# A minibinder against the helical face of a DUF4351 protein

An exposed leucine sits on one helix of the target, with an arginine beside it and a pair of lysines a turn away. It offers a binder a hydrophobic foothold in strongly charged surroundings. The target is a DUF4351 domain-containing protein from Halanaerobium saccharolyticum, possibly a single domain of it, and a 93-residue minibinder meets it with helices 1 and 4.

Target sequence: MREEGKLAGKKEGIREGFLDGRKEGKKEELIETIVRLTTKKLEINSLSPKLEEKLDNTELRTLKIIRDNLLTIESLEDLEEYLN

Starting binder: MSEAEIEELLLRLAEKMLAAAEELVKKSKNREELRKKYREVIEAFEAVIKATGDERLAKLKEKFEKYYSKNGEITLKEILEIKDELWDIIEEQ

Modelled complex:
């Protein structure tokens, strides 16, 4: 029961994000993609809270540009050049 | 199969694509690990296609397979393109 409720709660939270905020769902997915691929490429565990906040405040168009240029990012400074 | 189960399969497919992309960006790529990740993407495609019968997903799987068979390896650009197309399908659900 608790394990089933826990899993259902996690899945329901993700589903609600998709259904209630499809524009934000795509933005959130793109941010996740950028964070995971950048951290993996740069061999670090995470981005700083400040940098993640900048990504959260970045419009979808810019996030798509970052995604399309992930291979050119060789440092956190390279990533930050796309952000305000 | 319920809508919730179908959405779980779609999210799993998206996750498998991202896991493959993670391997592609590593400085020291492991080719056997890449092949394993590609098989997992194909298996995730097959599961959701079987559950939905969705021709858009079948077409997207064929696109993934074409990219892979061309060089024995899919590029980061190609897998992210397919992932973006998958997301468009998810949003239409």
């Amino acid at each position: 029961m608790r394990e089933e409720g826990k899993l259902a709660g996690k899945k329901e939270g993700i589903r609600e994000g998709f259904l209630d905020g499809r524009k934000e769902g795509k933005k959130e997915e793109l941010i996740e993609t950028i964070v995971r691929l950048t951290t993996k490429k740069l061999e670090i565990n995470s981005l700083s809270p400040k940098l993640e906040e900048k990504l959260d405040n970045t419009e979808l168009r810019t996030l798509k540009i970052i995604r399309d240029n992930l291979l050119t990012i060789e440092s956190l400074e390279d990533l930050e050049e796309y952000l305000n | 199969m319920s809508e919730a189960e179908i959405e779980e399969l779609l999210l799993r497919l998206a996750e498998k694509m991202l896991a493959a992309a993670e391997e592609l960006v590593k400085k020291s790529k492991n080719r056997e690990e890449l092949r394993k990740k590609y098989r997992e993407v194909i298996e995730a495609f097959e599961a959701v296609i079987k559950a939905t019968g969705d021709e858009r997903l079948a077409k997207l799987k064929e696109k993934f397979e074409k990219y892979y068979s061309k060089n024995g390896e899919i590029t980061l650009k190609e897998i992210l393109e397919i992932k973006d197309e998958l997301w468009d399908i998810i949003e239409e659900q």

All structures and binding changes here come from computational prediction, not measurement. Each candidate carries several binder mutations and is compared with the incumbent, the best design so far.

## The two contact helices

The first candidate combines E7D, E22D and W87F. Binder Glu7 pairs with target Arg15, Glu22 pairs with target Arg36 and rests against Leu37 and Lys40, and Trp87 lies against target Phe18 and Glu29. The likely result is much worse binding. No reliable pose emerges, so the effects of the shorter acids and the smaller ring cannot be separated.

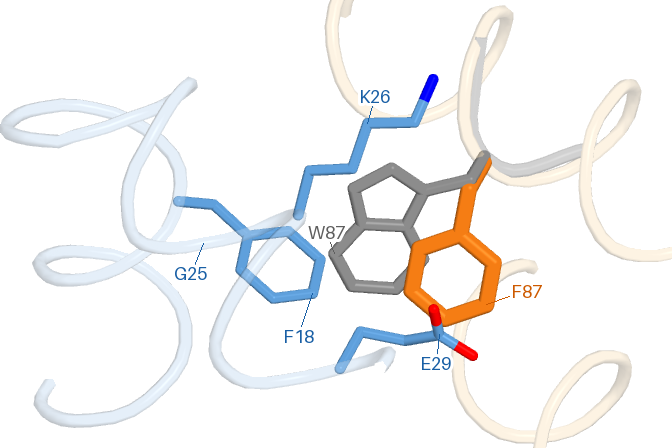
W87F, overlaid on the incumbent's pose near target Phe18 and Glu29, with the old side chain gray, the new one orange and target residues blue. The close-ups each come from a single predicted structure, whose polar contacts are dashed; the text goes by what most predictions agree on, which may be fewer bonds.

Next come E8H, L76M, E92Q and Q93M. Binder Glu8 pairs with target Lys11, Leu76 meets target Leu71, Glu92 is free, and Gln93 grazes target Arg22. In the prediction, the set seems to hurt binding. Met76 still reaches Leu71, but His8 has no partner, and binder Glu91 replaces Asp84 in pairing with target Lys26. These changes single out no cause.

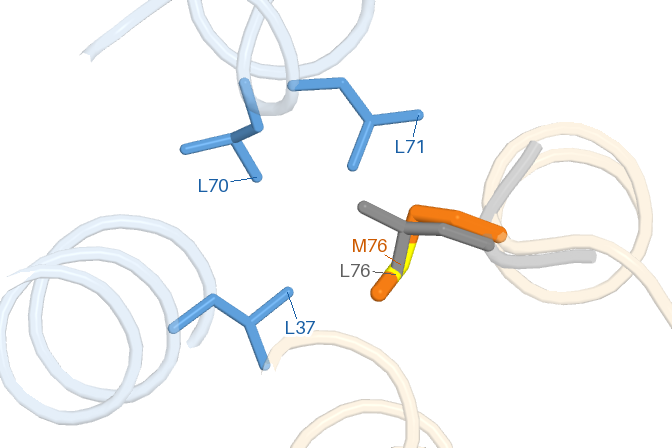
L76M near target Leu37, Leu70 and Leu71.

E7K, E22I and L80K remove the binder acids facing target Arg15 and Arg36, along with a leucine that lies against target Leu37 and Arg67. Introducing them is expected to lower binding sharply. The binder docks differently, with Lys7 at target Glu29, Ile22 at target Lys41 and Lys80 unpartnered. Adding positive charge while removing acids plausibly suits this basic face poorly.

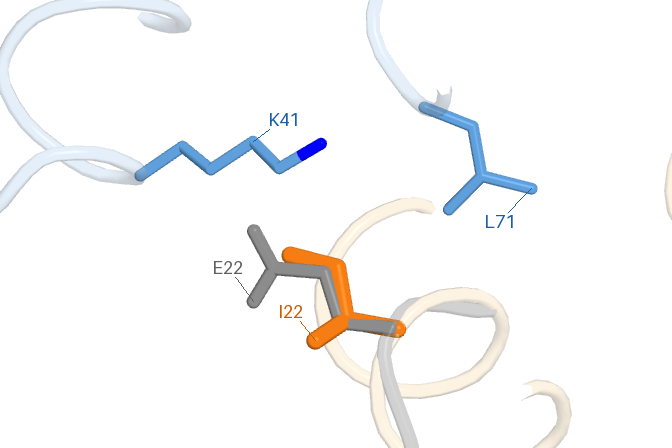
E22I with target Lys41 and Leu71, the old binder overlaid on the new pose.

E7D, E15M and L76I alter the binder's partners for target Arg15, Arg36 and Leu71, respectively; Glu15 also lies near the like charge of target Glu32. Predicted engagement wanes greatly. Asp7 now meets target Phe18 and Arg22, Met15 meets target Lys11 and Ile14, and Ile76 loses contact. The target's N-terminal region appears rearranged against helix 1, though the responsible mutation is unclear.

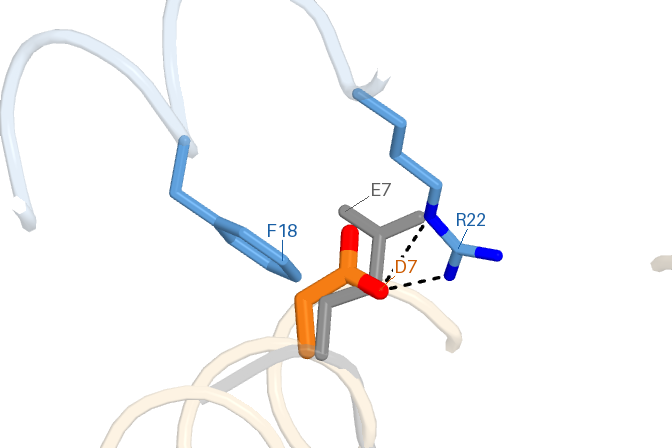
E7D with target Phe18 and Arg22, the old binder overlaid on the new pose.

A21V, W87I and Q93V change binder Ala21, which sits against target Leu37, Trp87 at target Phe18 and Glu29, and Gln93 at the fringe of target Arg22. With these in place, the binder is predicted to hold far more loosely. Its placement is too uncertain to read contacts. Valine may crowd Leu37, or isoleucine may fail to replace a broad ring.

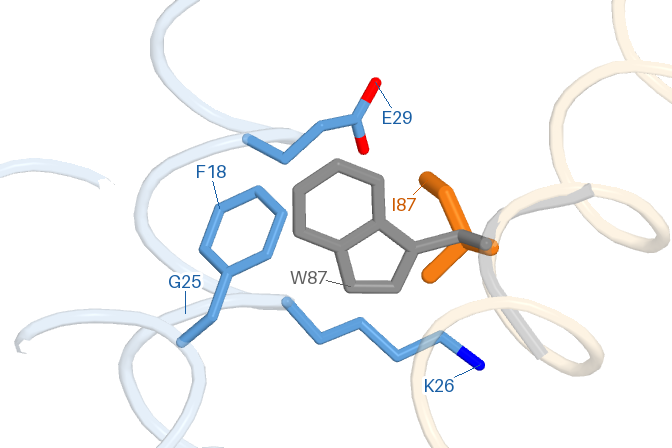
W87I, overlaid on the incumbent's pose near target Phe18 and Glu29.

## The charged rim

E15R, K27H and D88W affect binder Glu15, paired with target Arg36, Lys27, which skirts target Lys41 and Glu43, and Asp88, paired with target Lys26. The likely result is no change in binding. Arg15 of the binder finds no partner, His27 grazes Glu43, and Trp88 leans on target Arg22. The original salt bridges seem dispensable, perhaps because binder Glu22 and Asp84 serve the same target residues.

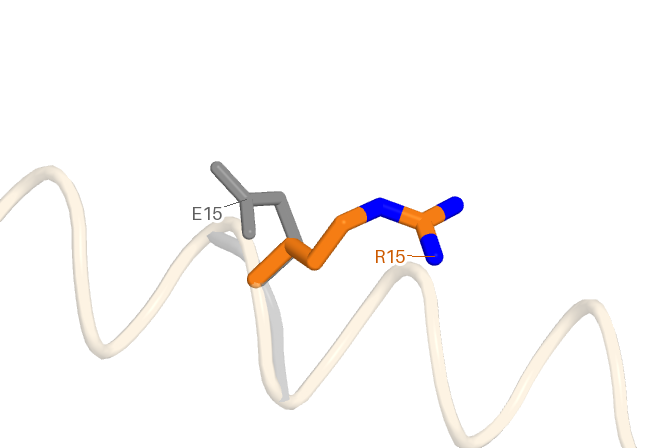
E15R, with the old binder overlaid on the new pose and no target residue near enough to draw.

E8Y, L11Q and K26H replace the binder residues touching target Lys11, Phe18 and Lys40, respectively. The combination seems binding-neutral in the prediction. His26 keeps the Lys40 contact, while Tyr8 and Gln11 make no lasting ones, and binder Trp87 leaves Phe18. The contacts with target Lys11 and Phe18 therefore probably contribute little.

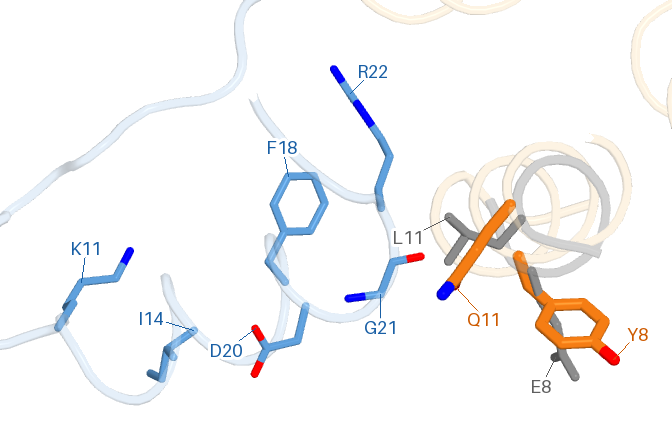
L11Q and E8Y near target Lys11, Ile14 and Phe18.

E8D, L76I, E91D and E92Q follow. Binder Glu8 and Leu76 meet target Lys11 and Leu71, Glu91 makes a backbone hydrogen bond with target Arg22 and touches target Lys26, and Glu92 is free. Introducing the set is expected to leave binding intact. Asp8 pairs with target Arg15 and Asp91 with target Lys26, while Ile76 loses Leu71. The rim's many basic residues apparently let acids exchange partners.

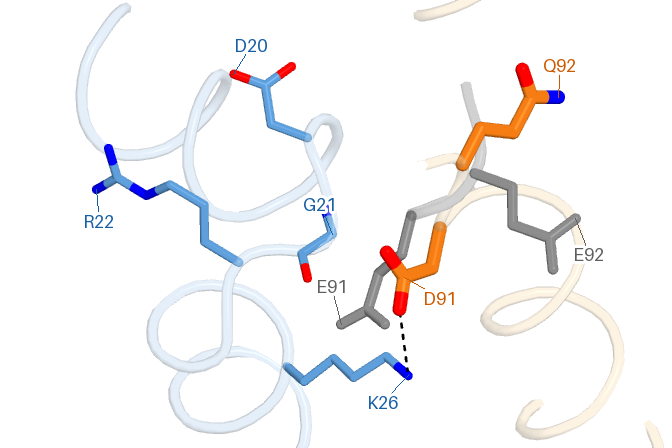
E91D and E92Q near target Gly21, Arg22 and Lys26.

## The central helix and its flanks

A4R, L18M, L76F and D88E change binder Ala4, just within reach of target Arg15; Leu18, nestled among target Thr33, Arg36 and Leu37; Leu76 at target Leu71; and Asp88 at target Lys26. Predicted engagement falls steeply. No dependable complex results. Leu18's central position makes it a suspect, although a bulky Phe76 could also interfere.

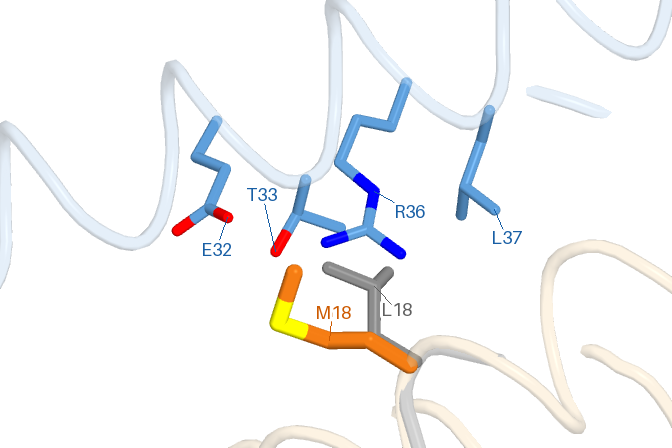
L18M, overlaid on the incumbent's pose among target Thr33, Arg36 and Leu37.

E22D, K77V, E81R and W87Y involve binder Glu22 at target Arg36, Leu37 and Lys40; Lys77, grazing target Asp68; the unpartnered Glu81; and Trp87 at target Phe18 and Glu29. With these in place, the binder is predicted to bind more tightly, and this candidate becomes the incumbent.

Asp22 keeps the Arg36 salt bridge, and Tyr87 keeps the tryptophan's partners. Val77 settles against Asp68, which also pairs with binder Arg81 despite target Arg67 nearby, and binder Leu76 gains target Leu70. Recruiting Asp68 plausibly helps, though no mutation is tested alone. E22D, also in the first candidate, is evidently tolerable in this company.

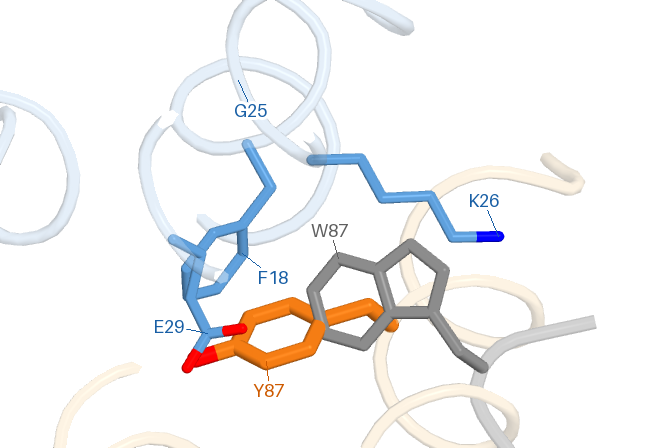
W87Y near target Phe18, Lys26 and Glu29.

E7M, V77A and R81Y change binder Glu7, now without a stable partner, and both Val77 and Arg81, which meet target Asp68. The likely result is worse binding. The pose shifts, Met7 skims target Phe18, and neither Ala77 nor Tyr81 holds the target. Binder Leu76 also leaves target Leu70. This supports the inference that the Asp68 patch is useful.

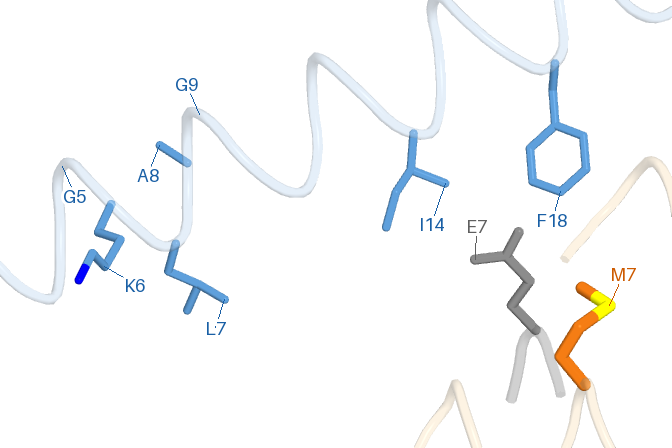
E7M near target Ile14 and Phe18.

E7A, L18V, K83R and D84N alter the free binder Glu7, Leu18 at target Thr33 and Arg36, Lys83 paired with target Glu29, and Asp84 paired with target Lys26, Lys64 and Arg67. The set seems to hurt predicted binding badly. The binder has no credible placement. Shortening Leu18 and neutralizing Asp84 amid positive charges are both plausible causes.

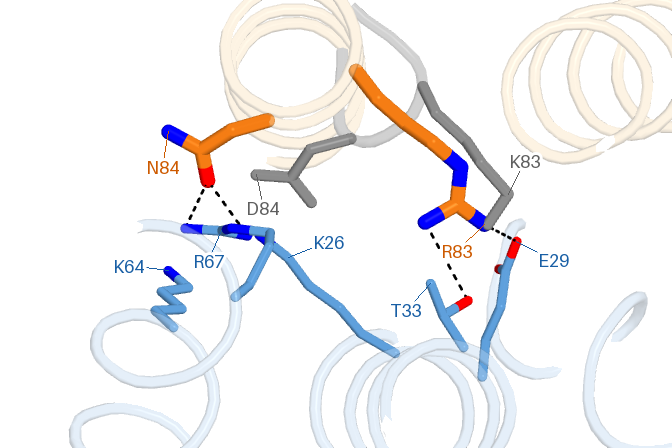
D84N and K83R, with target Lys26, Glu29, Thr33, Lys64 and Arg67.

V77A, D84L, E91Y and E92D change binder Val77 at target Asp68, Asp84 in that same basic cluster, Glu91 paired with target Arg22, and the free Glu92. Introducing them is expected to lower binding greatly. Leu84 touches target Lys26 but cannot form salt bridges, and Ala77 and Tyr91 make only glancing contacts. Losing the charge at 84 is again a likely contributor.

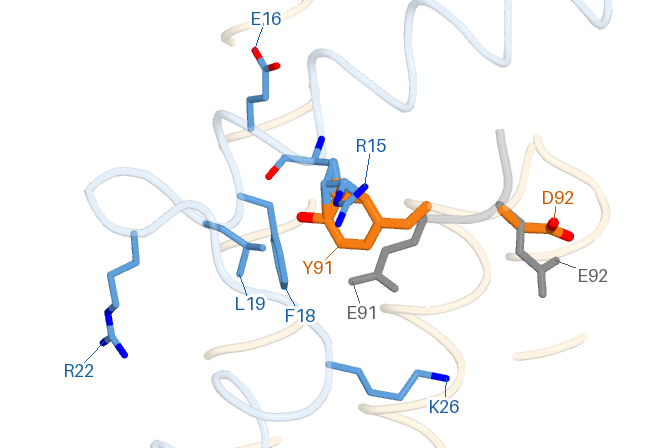
E91Y and E92D near target Phe18, Leu19 and Arg22.

E3L, L11M, D22A and V25I affect the free binder Glu3, Leu11 at target Phe18, Asp22 at target Arg36 and Lys40, and Val25 against target Leu37, Lys40 and Lys41. Predicted engagement drops markedly. In a shifted pose, Met11 meets target Lys11 and Arg15, Ala22 has only faint contacts, and Ile25 loses Lys40. The missing Arg36 salt bridge may matter, as may the extra bulk at 25.

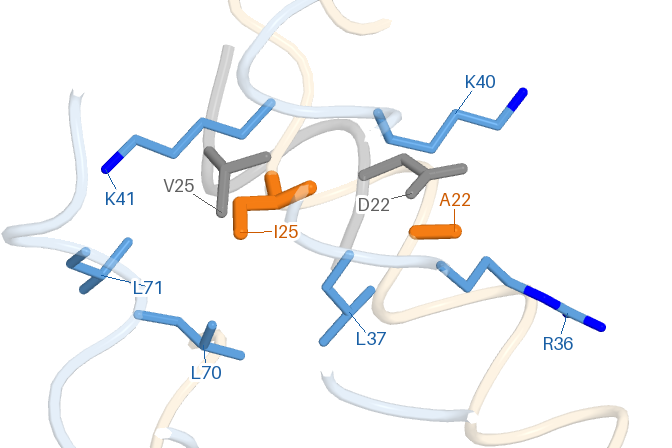
V25I and D22A beside target Arg36, Leu37, Lys40 and Lys41.

## The helix ends and the target's loop

E7L, L24M and Q93E change binder Glu7 and Gln93, both unpartnered, and Leu24, which grazes target Leu71. With these in place, the binder is predicted to bind as before. Leu7 brushes target Ile14, Arg15 and Phe18, Met24 remains marginal, and Glu93 stays free. These positions seem too peripheral for such swaps to register.

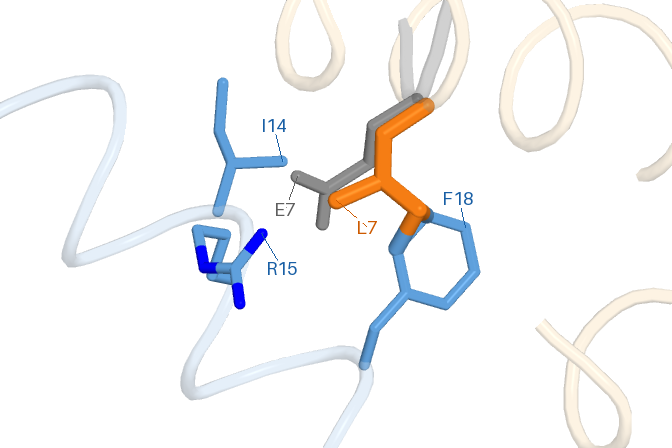
E7L with target Ile14, Arg15 and Phe18, the old binder overlaid on the new pose.

E3R, E7A, L76A and E92Y replace three unpartnered binder glutamates and Leu76, which rests on target Leu70 and Leu71. The likely result is worse binding. Ala7 meets target Leu19, Ala76 hardly reaches Leu71, and binder Val25 loses target Leu37. Lost hydrophobic bulk may be responsible, although isoleucine at 76 gave up Leu71 in an earlier neutral candidate.

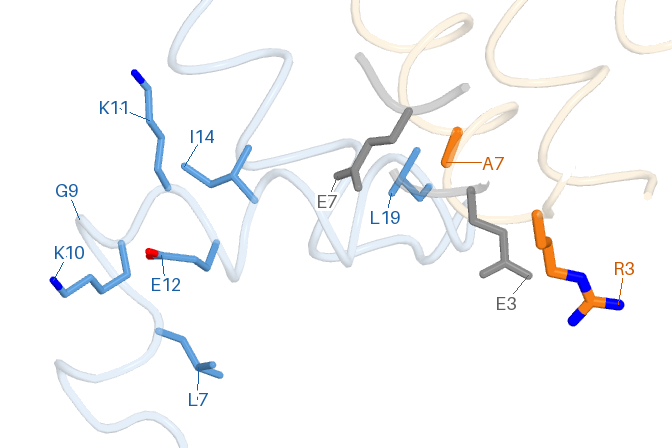
E7A and E3R near target Lys11, Ile14 and Leu19.

K16R, L86V and E91Q change binder Lys16 and Leu86, neither with a stable target contact, and Glu91, paired with target Arg22. The set seems to help predicted binding and becomes the incumbent. The pose shifts, and binder Gln91 and Tyr87 both hydrogen-bond to the backbone of target Glu24, while binder Glu7 meets target Lys23. An amide and a hydroxyl suit exposed loop backbone, which may explain the gain. Arg16 and Val86 remain off the interface but could act indirectly.

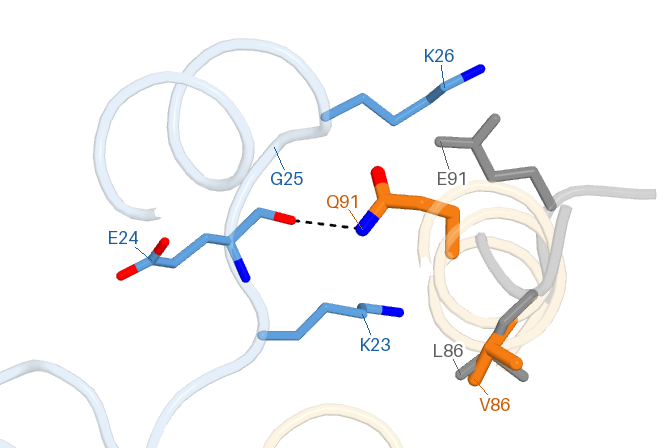
E91Q and L86V, with target Lys23, Glu24, Gly25 and Lys26 and the old binder overlaid on the new pose.

L11N, D22F and D88N alter binder Leu11, grazing target Gly21, Asp22 at target Arg36 and Lys40, and Asp88 paired with target Lys26. Introducing them is expected to lower binding sharply. Phe22 covers Arg36, Leu37 and Lys40 without a salt bridge, Asn88 hydrogen-bonds to Lys26, and Asn11 is free. Binder Tyr87 loses its backbone bond. Since positions 11 and 88 have tolerated changes, the lost acid at 22 is the leading suspect.

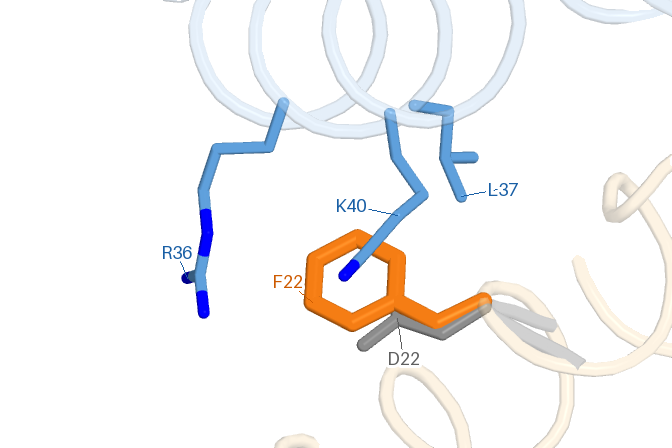
D22F against target Arg36, Leu37 and Lys40.

## The interface as a whole

The best design carries E22D, K77V, E81R and W87Y, followed by K16R, L86V and E91Q. It is predicted to bind better than the start, with a confidently modelled interface.

Final binder: MSEAEIEELLLRLAERMLAAADELVKKSKNREELRKKYREVIEAFEAVIKATGDERLAKLKEKFEKYYSKNGEITLVEILRIKDEVYDIIQEQ

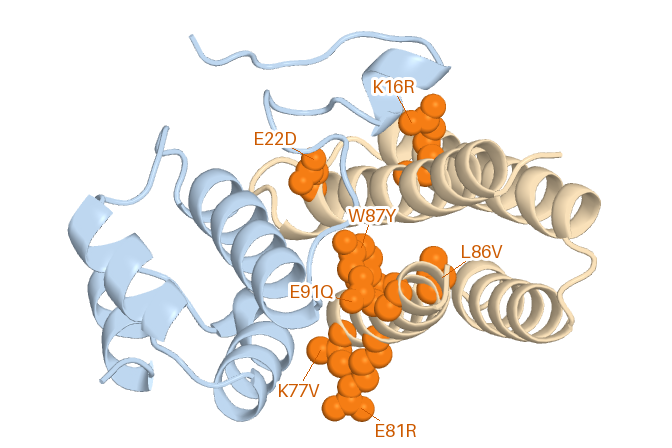
The final complex, with the target pale blue, the binder pale orange and side chains that differ from the start as orange spheres.

The predictions favor a compact hydrophobic center: binder Leu18, Ala21, Val25 and Leu80 along target Thr33, Arg36 and Leu37, with Leu76 reaching target Leu71. Around it they favor matched charges, with acids at binder positions 22 and 84 facing target Arg36 and Arg67, Lys83 facing target Glu29, and Arg81, alongside Val77, facing target Asp68. At the target's loop they favor Tyr87 and Gln91, which can hydrogen-bond to the Glu24 backbone.

The changes to avoid are removing the acid at 22 or 84, resizing or reshaping the central hydrophobic residues, and placing a purely hydrocarbon side chain at 87. Every candidate making one of these is predicted to bind much worse, though always alongside other mutations. Binder positions 8, 11, 15 and 88 and the chain's C-terminus appear to allow more freedom.